Side-chain requirements of a minibinder against a Burkholderia glumae response regulator

The target was a response regulator transcription factor from Burkholderia glumae, possibly a single domain of it, with the sequence: MKILIIANHPIIKFGLKEIIGEIPGYDVIEIDELERRSLDLLSKQEFDIAIVDLPMSDQSSPIDFALIEDVSRNSPASEFIILTASDNPIALRKLDSLQPSGMVSKSDPLSCISEALGAISIGKRYHSPTVRKHLAIF

The starting design was a 68-residue minibinder with the sequence: MRLIEQLSDRIFIYRDEDGREYLVIRNEDGTYDILPIDPDADKEEAREFVRKHGKIALEFYFRYEPRQ

This is the structural model for those sequences.
């Protein structure tokens, strides 16, 4: 399976690559830039799953939704996982309305990322424990 | 530099006089590796830092966000 990592922070990009590299059957595709130009390049990439790191749970940041919508539009057969720092139930519900295949809170253990990949590989949706907890409020 | 937070017995966050923040890790030989937290930090330095320290670098980012 080909994994695309969309992250602004180089630590996140390289750290996720290392974690996923420990899992057999996944290959990480590198994209050098995370700007508007990088979003245009998504239509030229072949990938099965995108992991989208949201750098901050800033409710005034429309680029987070535009980024996710661009991934979905340019790769409609691909699945995506949202990594979020938000513990705000309203923000999480708003992100969940985009119907991601996985949503992982950065407050949850790193093993949740491999759990999300495993669930998606068998056609299941995944929410990490903190995400499940906050979405259950609704 | 000023210590802002100690994440473990060997992992620290420091801030300099200009307000820039750094991830600092003490190695087994007593030396220190230092990486700016700035998202525009040098990619090769970040790659080497992650290569050396692995999941510690990712756990830091998951728990710490730079201030505006």
């Amino acid at each position: 399976m080909k994994i695309l990592i969309i992250a602004n922070h180089p630590i996140i990009k390289f750290g996720l690559k290392e974690i996923i590299g420990e899992i057999p059957g996944y290959d990480v595709i590198e994209i050098d830039e995370l700007e508007r130009r990088s979003l245009d390049l998504l239509s030229k990439q072949e990938f099965d799953i995108a992991i989208v790191d949201l750098p901050m749970s800033d409710q005034s940041s429309p680029i987070d939704f535009a980024l996710i919508e661009d991934v979905s539009r340019n790769s409609p057969a691909s699945e995506f996982i949202i990594l979020t720092a938000s513990d705000n139930p309203i923000a999480l519900r708003k992100l969940d309305s985009l119907q991601p295949s996985g949503m992982v809170s950065k407050s949850d253990p790193l093993s949740c990322i491999s759990e999300a990949l495993g669930a998606i590989s068998i056609g299941k949706r995944y929410h990490s424990p903190t995400v499940r907890k906050h979405l259950a409020i609704f | 530099m000023r210590l802002i937070e100690q994440l473990s017995d060997r992992i620290f966050i420091y801030r300099d006089e200009d307000g820039r923040e750094y991830l600092v890790i003490r190695n087994e030989d007593g030396t220190y590796d230092i990486l700016p937290i700035d998202p525009d930090a040098d990619k090769e330095e970040a790659r080497e830092f992650v290569r050396k320290h692995g999941k510690i670098a990712l756990e830091f980012y998951f728990r710490y966000e730079p201030r505006q």

The site on the target was a largely hydrophobic surface formed by the helical residues Pro10, Ile11, Ile12, Phe14, Gly15 and Leu110, with His9 and Lys106 in adjoining loops. In the starting design, the binder's first helix laid Ala46, Arg47 and Val50 against target Phe14. Its second helix presented Leu58, Tyr61 and Phe62 to the surface running from His9 to Leu110, and charged residues formed salt bridges at the margins. All structures and changes in binding described here were computed, and none was measured.

Step 1. In comparison to the starting design, the binder carrying P66A showed a predicted gain in affinity. Pro66, in the binder's second helix, had made no lasting contact, whereas Ala66 rested against target Ser107. Binder Gln68 also reached target Met56, and the backbone of binder Pro36 formed a hydrogen bond to target His9, although contacts with target Ile19 and Ile113 were lost. Proline lacks the amide hydrogen used in helical bonding, so alanine may have let the end of the helix settle against the target. This variant became the current lead.

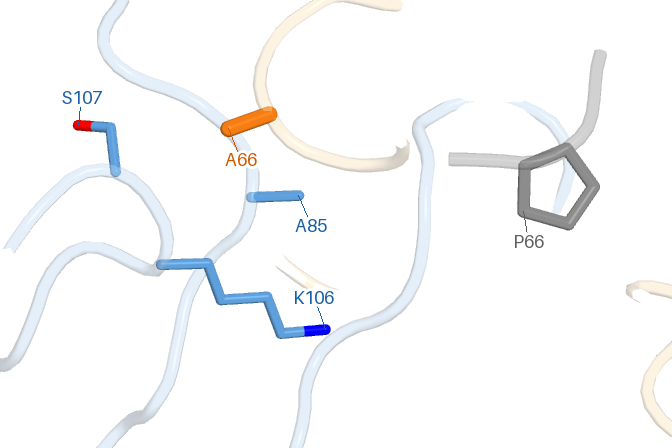
P66A near target Ala85, Lys106 and Ser107, with the old binder laid onto the new pose and the old side chain gray, the new one orange and target residues blue. Each close-up shows one of several predicted models, with close polar atoms joined by dashes; the text goes by what most predictions agree on, which may be fewer bonds.

Step 2. The complex formed with the binder bearing V50R/Y61Q was predicted to be far looser than with the current lead. Val50, in the first helix, had touched target Ile11, Phe14 and Gly15, while Tyr61, in the second, had covered target His9, Ile11 and Ile12. The variant could not be placed reliably on the target, and this step alone could not divide the loss between the mutations.

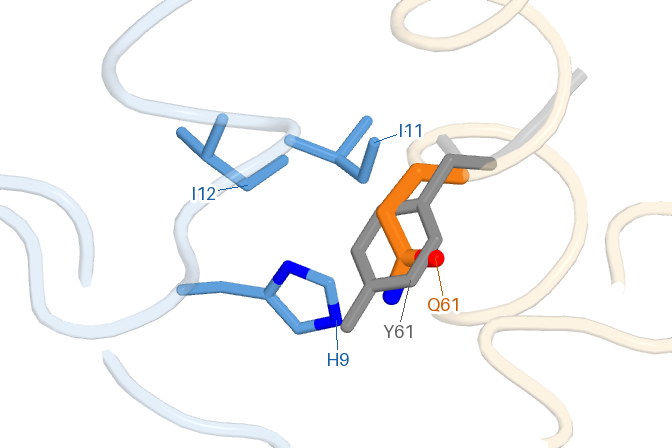
Y61Q with target His9, Ile11 and Ile12.

Step 3. With V50R applied alone, modelled binding was greatly reduced. Again no dependable binding arrangement emerged. Valine had fitted against target Ile11, Phe14 and Gly15, a nonpolar patch that probably offered neither room for arginine nor compensation for its charge. V50R was thus sufficient to explain step 2, leaving the effect of Y61Q open.

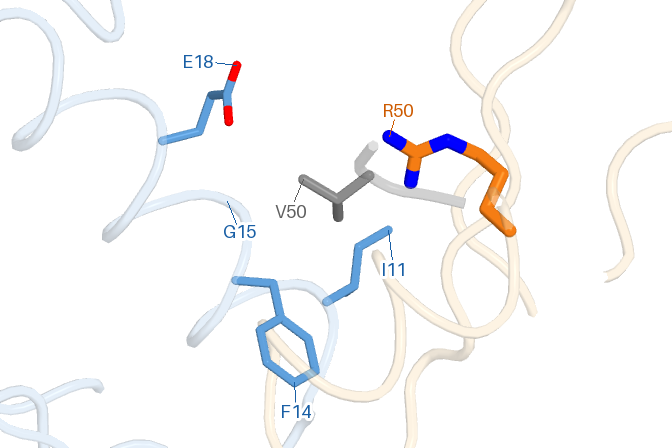
V50R laid onto the earlier design's pose, beside target Ile11, Phe14, Gly15 and Glu18.

Step 4. For I37S, predicted binding was much lower. Ile37, in a binder loop, had formed a backbone hydrogen bond to target His9, and the serine variant had no well-defined position on the target. Because serine has the same backbone groups, that contact did not explain the result. The isoleucine side chain may have held the loop in shape within the binder.

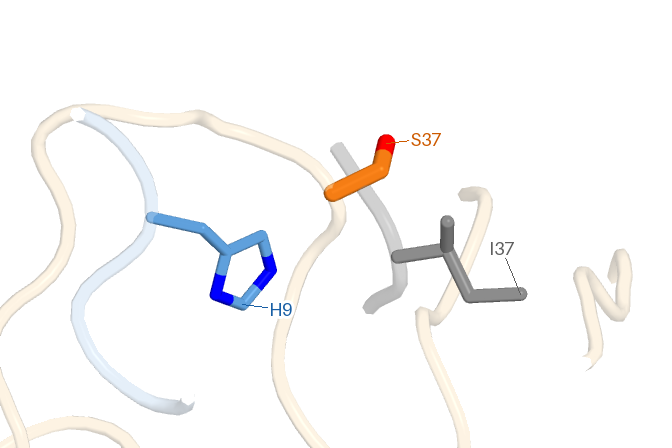
I37S laid onto the earlier design's pose, beside target His9.

Step 5. Relative to the current lead, the binder carrying V50R/E65Q showed a large predicted loss of affinity. Glu65, in the second helix, had lain against target Met56 and formed a salt bridge with target Lys106, which neutral glutamine could not reproduce. However, the variant's uncertain placement matched that seen with V50R alone, so nothing could be concluded about E65Q.

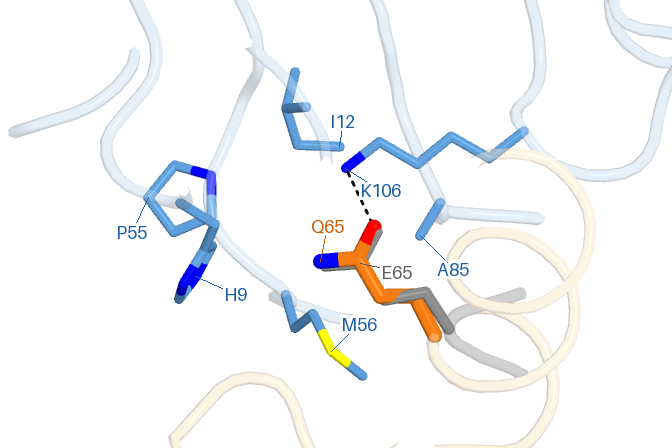
E65Q among target residues including Met56, Ala85 and Lys106.

Step 6. The complex with the binder bearing A46Q/F49L was likely looser than with the current lead. In the first helix, Ala46 had touched target Pro10 and Phe14, but Gln46 retained only Pro10, and Leu49 gave up the contact of Phe49 with target Ile11. Backbone hydrogen bonds from binder Pro36 and Asp38 to target His9 also disappeared. A new salt bridge between binder Arg47 and target Glu30 apparently did not compensate, and the share of each mutation was unresolved.

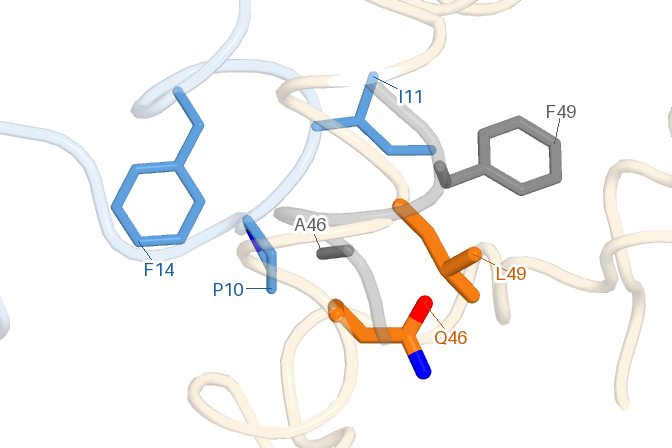
A46Q/F49L with target Pro10, Ile11 and Phe14.

Step 7. With R47V applied, binding was predicted to be reduced. Valine kept the contact that Arg47 had made from the first helix to target Phe14, but neighbouring Ala46 lost its own contact with that ring. The long arginine side chain may have covered the ring better, and a beta-branched residue, which is less suited to helices, may have shifted the local packing.

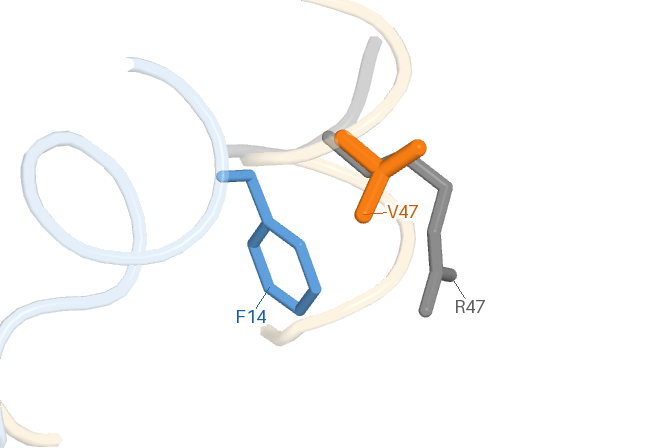
R47V with target Phe14.

Step 8. For F62M, computed binding was essentially steady. Phe62, in the second helix, had lain against target Ile12, Lys106 and Leu110, and methionine preserved these contacts while also reaching target Leu83. A flexible nonpolar side chain therefore seemed an adequate substitute for the aromatic ring. With no clear gain, the current lead was retained.

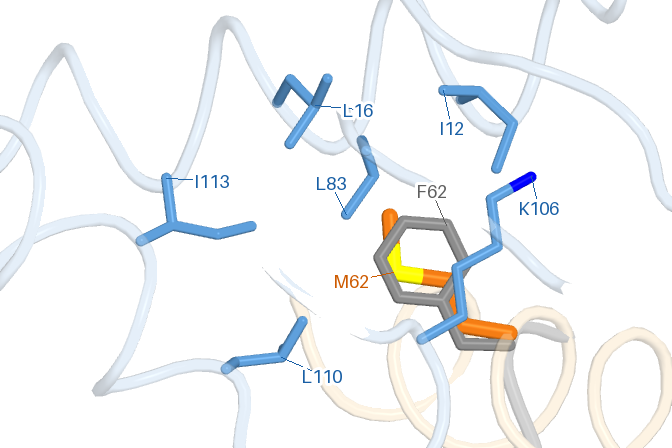
F62M with target residues including Ile12, Leu83, Lys106 and Leu110.

Step 9. In comparison to the current lead, the binder carrying P39S showed no appreciable change in predicted affinity. Pro39, in the binder loop, had rested on target Asn8, whereas serine only grazed target Pro10. Binder Tyr61 gained a hydrogen bond to target His9, while the Pro36 backbone bond and the contacts with target Met56 were lost. These changes may have offset one another, and the mutation was not carried forward.

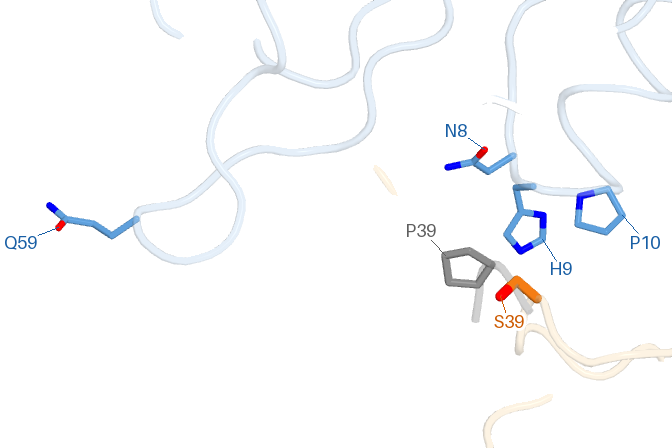
P39S with target Asn8, His9, Pro10 and Gln59.

Step 10. The complex with the binder bearing F62E was expected to be far looser than with the current lead. No credible docked arrangement was obtained. Glutamate would have put a carboxylate where Phe62 had met the hydrocarbon of target Ile12 and Leu110, and nearby Lys106 apparently could not repay the cost of removing it from water. Together with step 8, this suggested a need for nonpolar character at position 62.

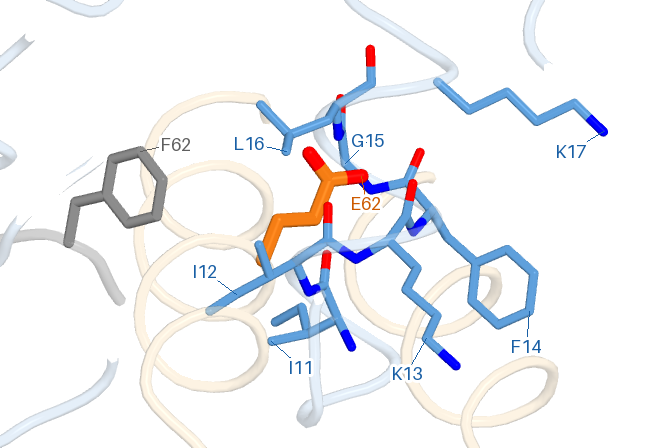
F62E laid onto the earlier design's pose, with target residues Ile11 to Lys17.

Step 11. With D38N/A46I applied, modelled binding was reduced. The loop residue Asp38 had formed a backbone hydrogen bond to target His9, which Asn38 merely brushed. Ile46 added target Ile11 to the contacts made by alanine, but binder Phe49 and Val50 both lost touch with Ile11, and the Pro36 bond to His9 was lost. The larger residue may have displaced its neighbours, although D38N could also have contributed.

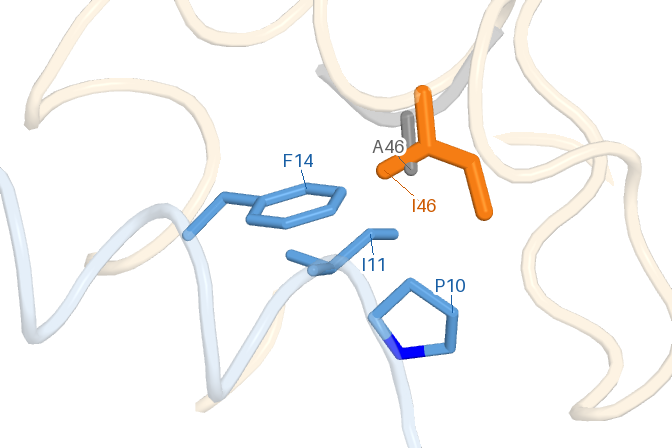
A46I with target Pro10, Ile11 and Phe14.

Step 12. For A46V/E65K, predicted binding was lower. Val46 reached target Ile11 as well as Pro10 and Phe14, yet the backbone of binder residues 36 to 38 no longer hydrogen-bonded to target His9. Lys65 stayed against target Met56 but lost the salt bridge, since it carried the same charge as target Lys106. Either added bulk or charge reversal could have been responsible.

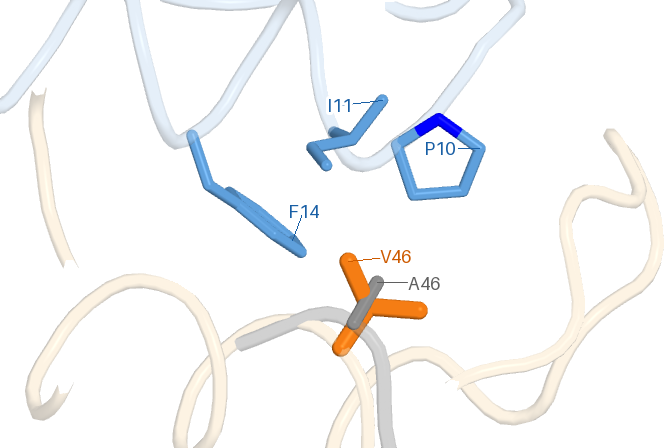
A46V with target Pro10, Ile11 and Phe14.

Step 13. Against the current lead, the binder carrying A46Q alone showed a predicted loss of affinity. Glutamine touched target Pro10 and Ile11 in place of Pro10 and Phe14, and the backbone bonds from binder residues 36 to 38 to target His9 were lost. Every enlargement of Ala46, polar or nonpolar, had cost some of this bonding. Alanine probably allowed a close approach that kept the loop within reach of His9.

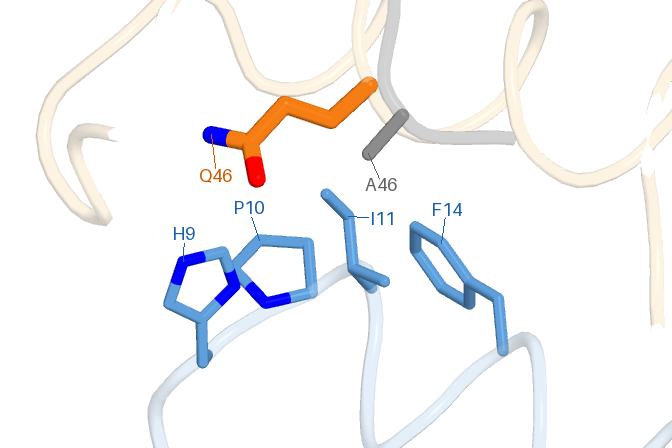
A46Q with target His9, Pro10, Ile11 and Phe14.

Step 14. The complex with the binder bearing E59N was likely no different in strength from that with the current lead. Glu59, in the second helix, had leaned on target Leu110, and the shorter asparagine made only marginal contact there. Neither the negative charge nor close packing appeared essential at this position. The current lead was kept.

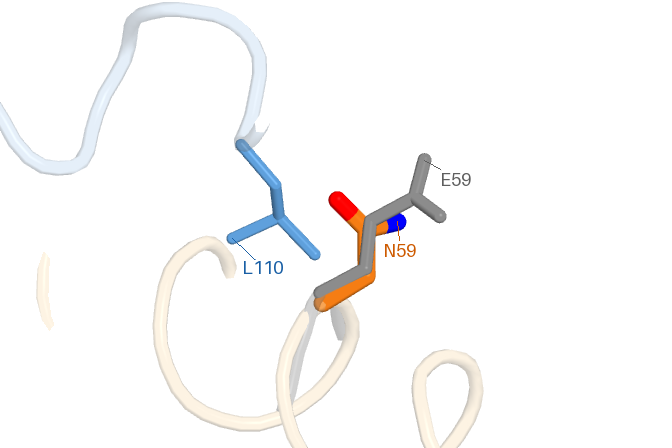
E59N with target Leu110.

Step 15. With P39F applied, binding was predicted to be reduced. Phenylalanine gave up proline's contact with target Asn8 and scarcely reached target His9. The Pro36 backbone bond to His9 was lost, but this had also happened with the tolerated P39S and so did not explain the difference. The loop may have had no good place for a bulky ring.

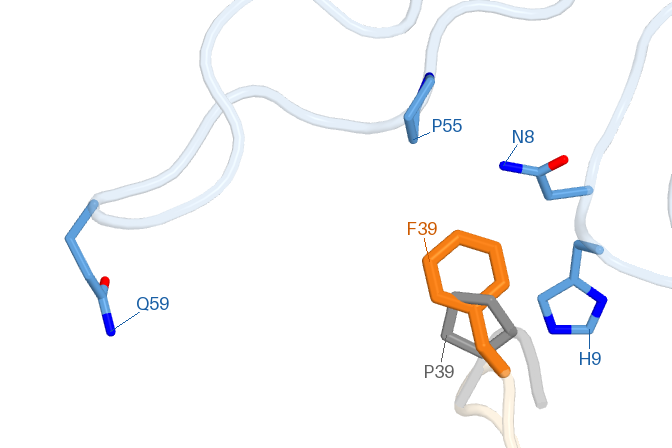
P39F with target Asn8, His9, Pro55 and Gln59.

Step 16. For A57G/E65N, computed binding was lower. The binder also adopted a different pose. Ala57 had only skimmed target Ile11, and Gly57 similarly skimmed Ile12, while Asn65 kept none of glutamate's contacts with target Met56 and Lys106. Glycine may have destabilized the second helix, or the missing salt bridge may have freed its end; the two effects were not separable.

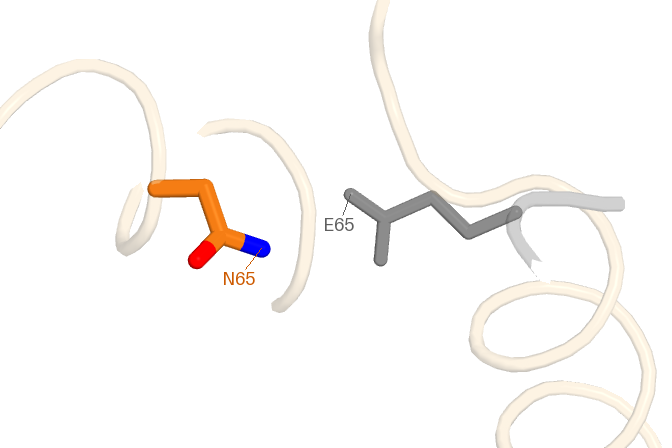
E65N with the old binder laid onto the new pose and no target residue close enough to be drawn.

Step 17. In comparison to the current lead, the binder carrying Y61Q/F62L showed a large predicted gain in affinity. Gln61 retained tyrosine's contacts with target His9, Ile11 and Ile12 and added a hydrogen bond to His9. Leu62 stayed against target Ile12 and Lys106 but left Leu110, which binder Lys55 now touched. The Pro36 and Asp38 backbone bonds to His9 and the contact of binder Phe49 with Ile11 were lost. The smaller pair may have seated the second helix more closely, although neither mutation was tested alone. This variant became the current lead.

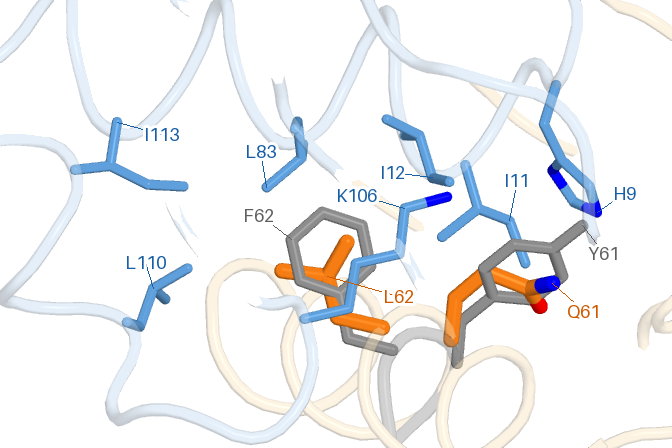
Y61Q/F62L with target residues including His9, Ile11, Ile12, Lys106 and Leu110.

Step 18. The complex with the binder bearing E59L was likely looser than with the current lead. Leucine touched target Leu110 as glutamate had. Binder Gln61 lost its hydrogen bond to target His9, although the Asp38 backbone bond and the Phe49 contact with target Ile11 returned. Since asparagine had been tolerated in the previous lead, position 59 may suit a polar residue, with leucine disturbing the seating of the helix. The mutation was not kept.

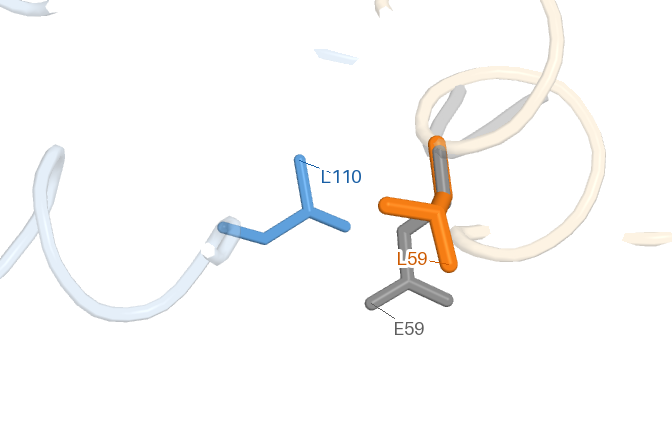
E59L with target Leu110.

The best design overall was that of step 17, which carried Y61Q/F62L/P66A. It was predicted to bind far better than the starting design, through a confidently modelled interface, and had the sequence: MRLIEQLSDRIFIYRDEDGREYLVIRNEDGTYDILPIDPDADKEEAREFVRKHGKIALEFQLRYEARQ

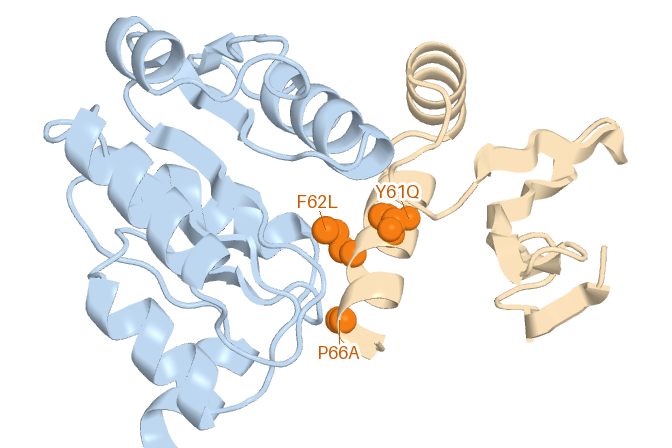
The whole final complex, with the target pale blue, the binder pale orange and the side chains that differ from the start as orange spheres.

Taken together, the predictions favored close, mostly nonpolar packing over the target surface from Pro10 to Gly15 and on to Leu110. In the binder's first helix, they favored the small Ala46 against target Pro10 and Phe14, the compact hydrophobic Val50 against Ile11 and Phe14, and the long Arg47 over Phe14. In the second helix, Leu58 spanned the surface from target Ile12 to Leu110, although it was never varied. The best combination paired Gln61, hydrogen-bonded to target His9, with nonpolar Leu62 against target Ile12, and used the helix-compatible Ala66 beside target Ser107.

At the margins, the predictions favored keeping Ile37 in the binder loop, a small residue at position 39 and a polar one at position 59. Glu65 paired with target Lys106, but it was only ever changed alongside other residues, so its importance remained an inference. The predictions argued most strongly against arginine at position 50, glutamate at position 62 and serine at position 37, and also against bulk at positions 39 and 46. Greater hydrophobicity alone was not rewarded, as R47V, P39F and E59L each lowered predicted binding.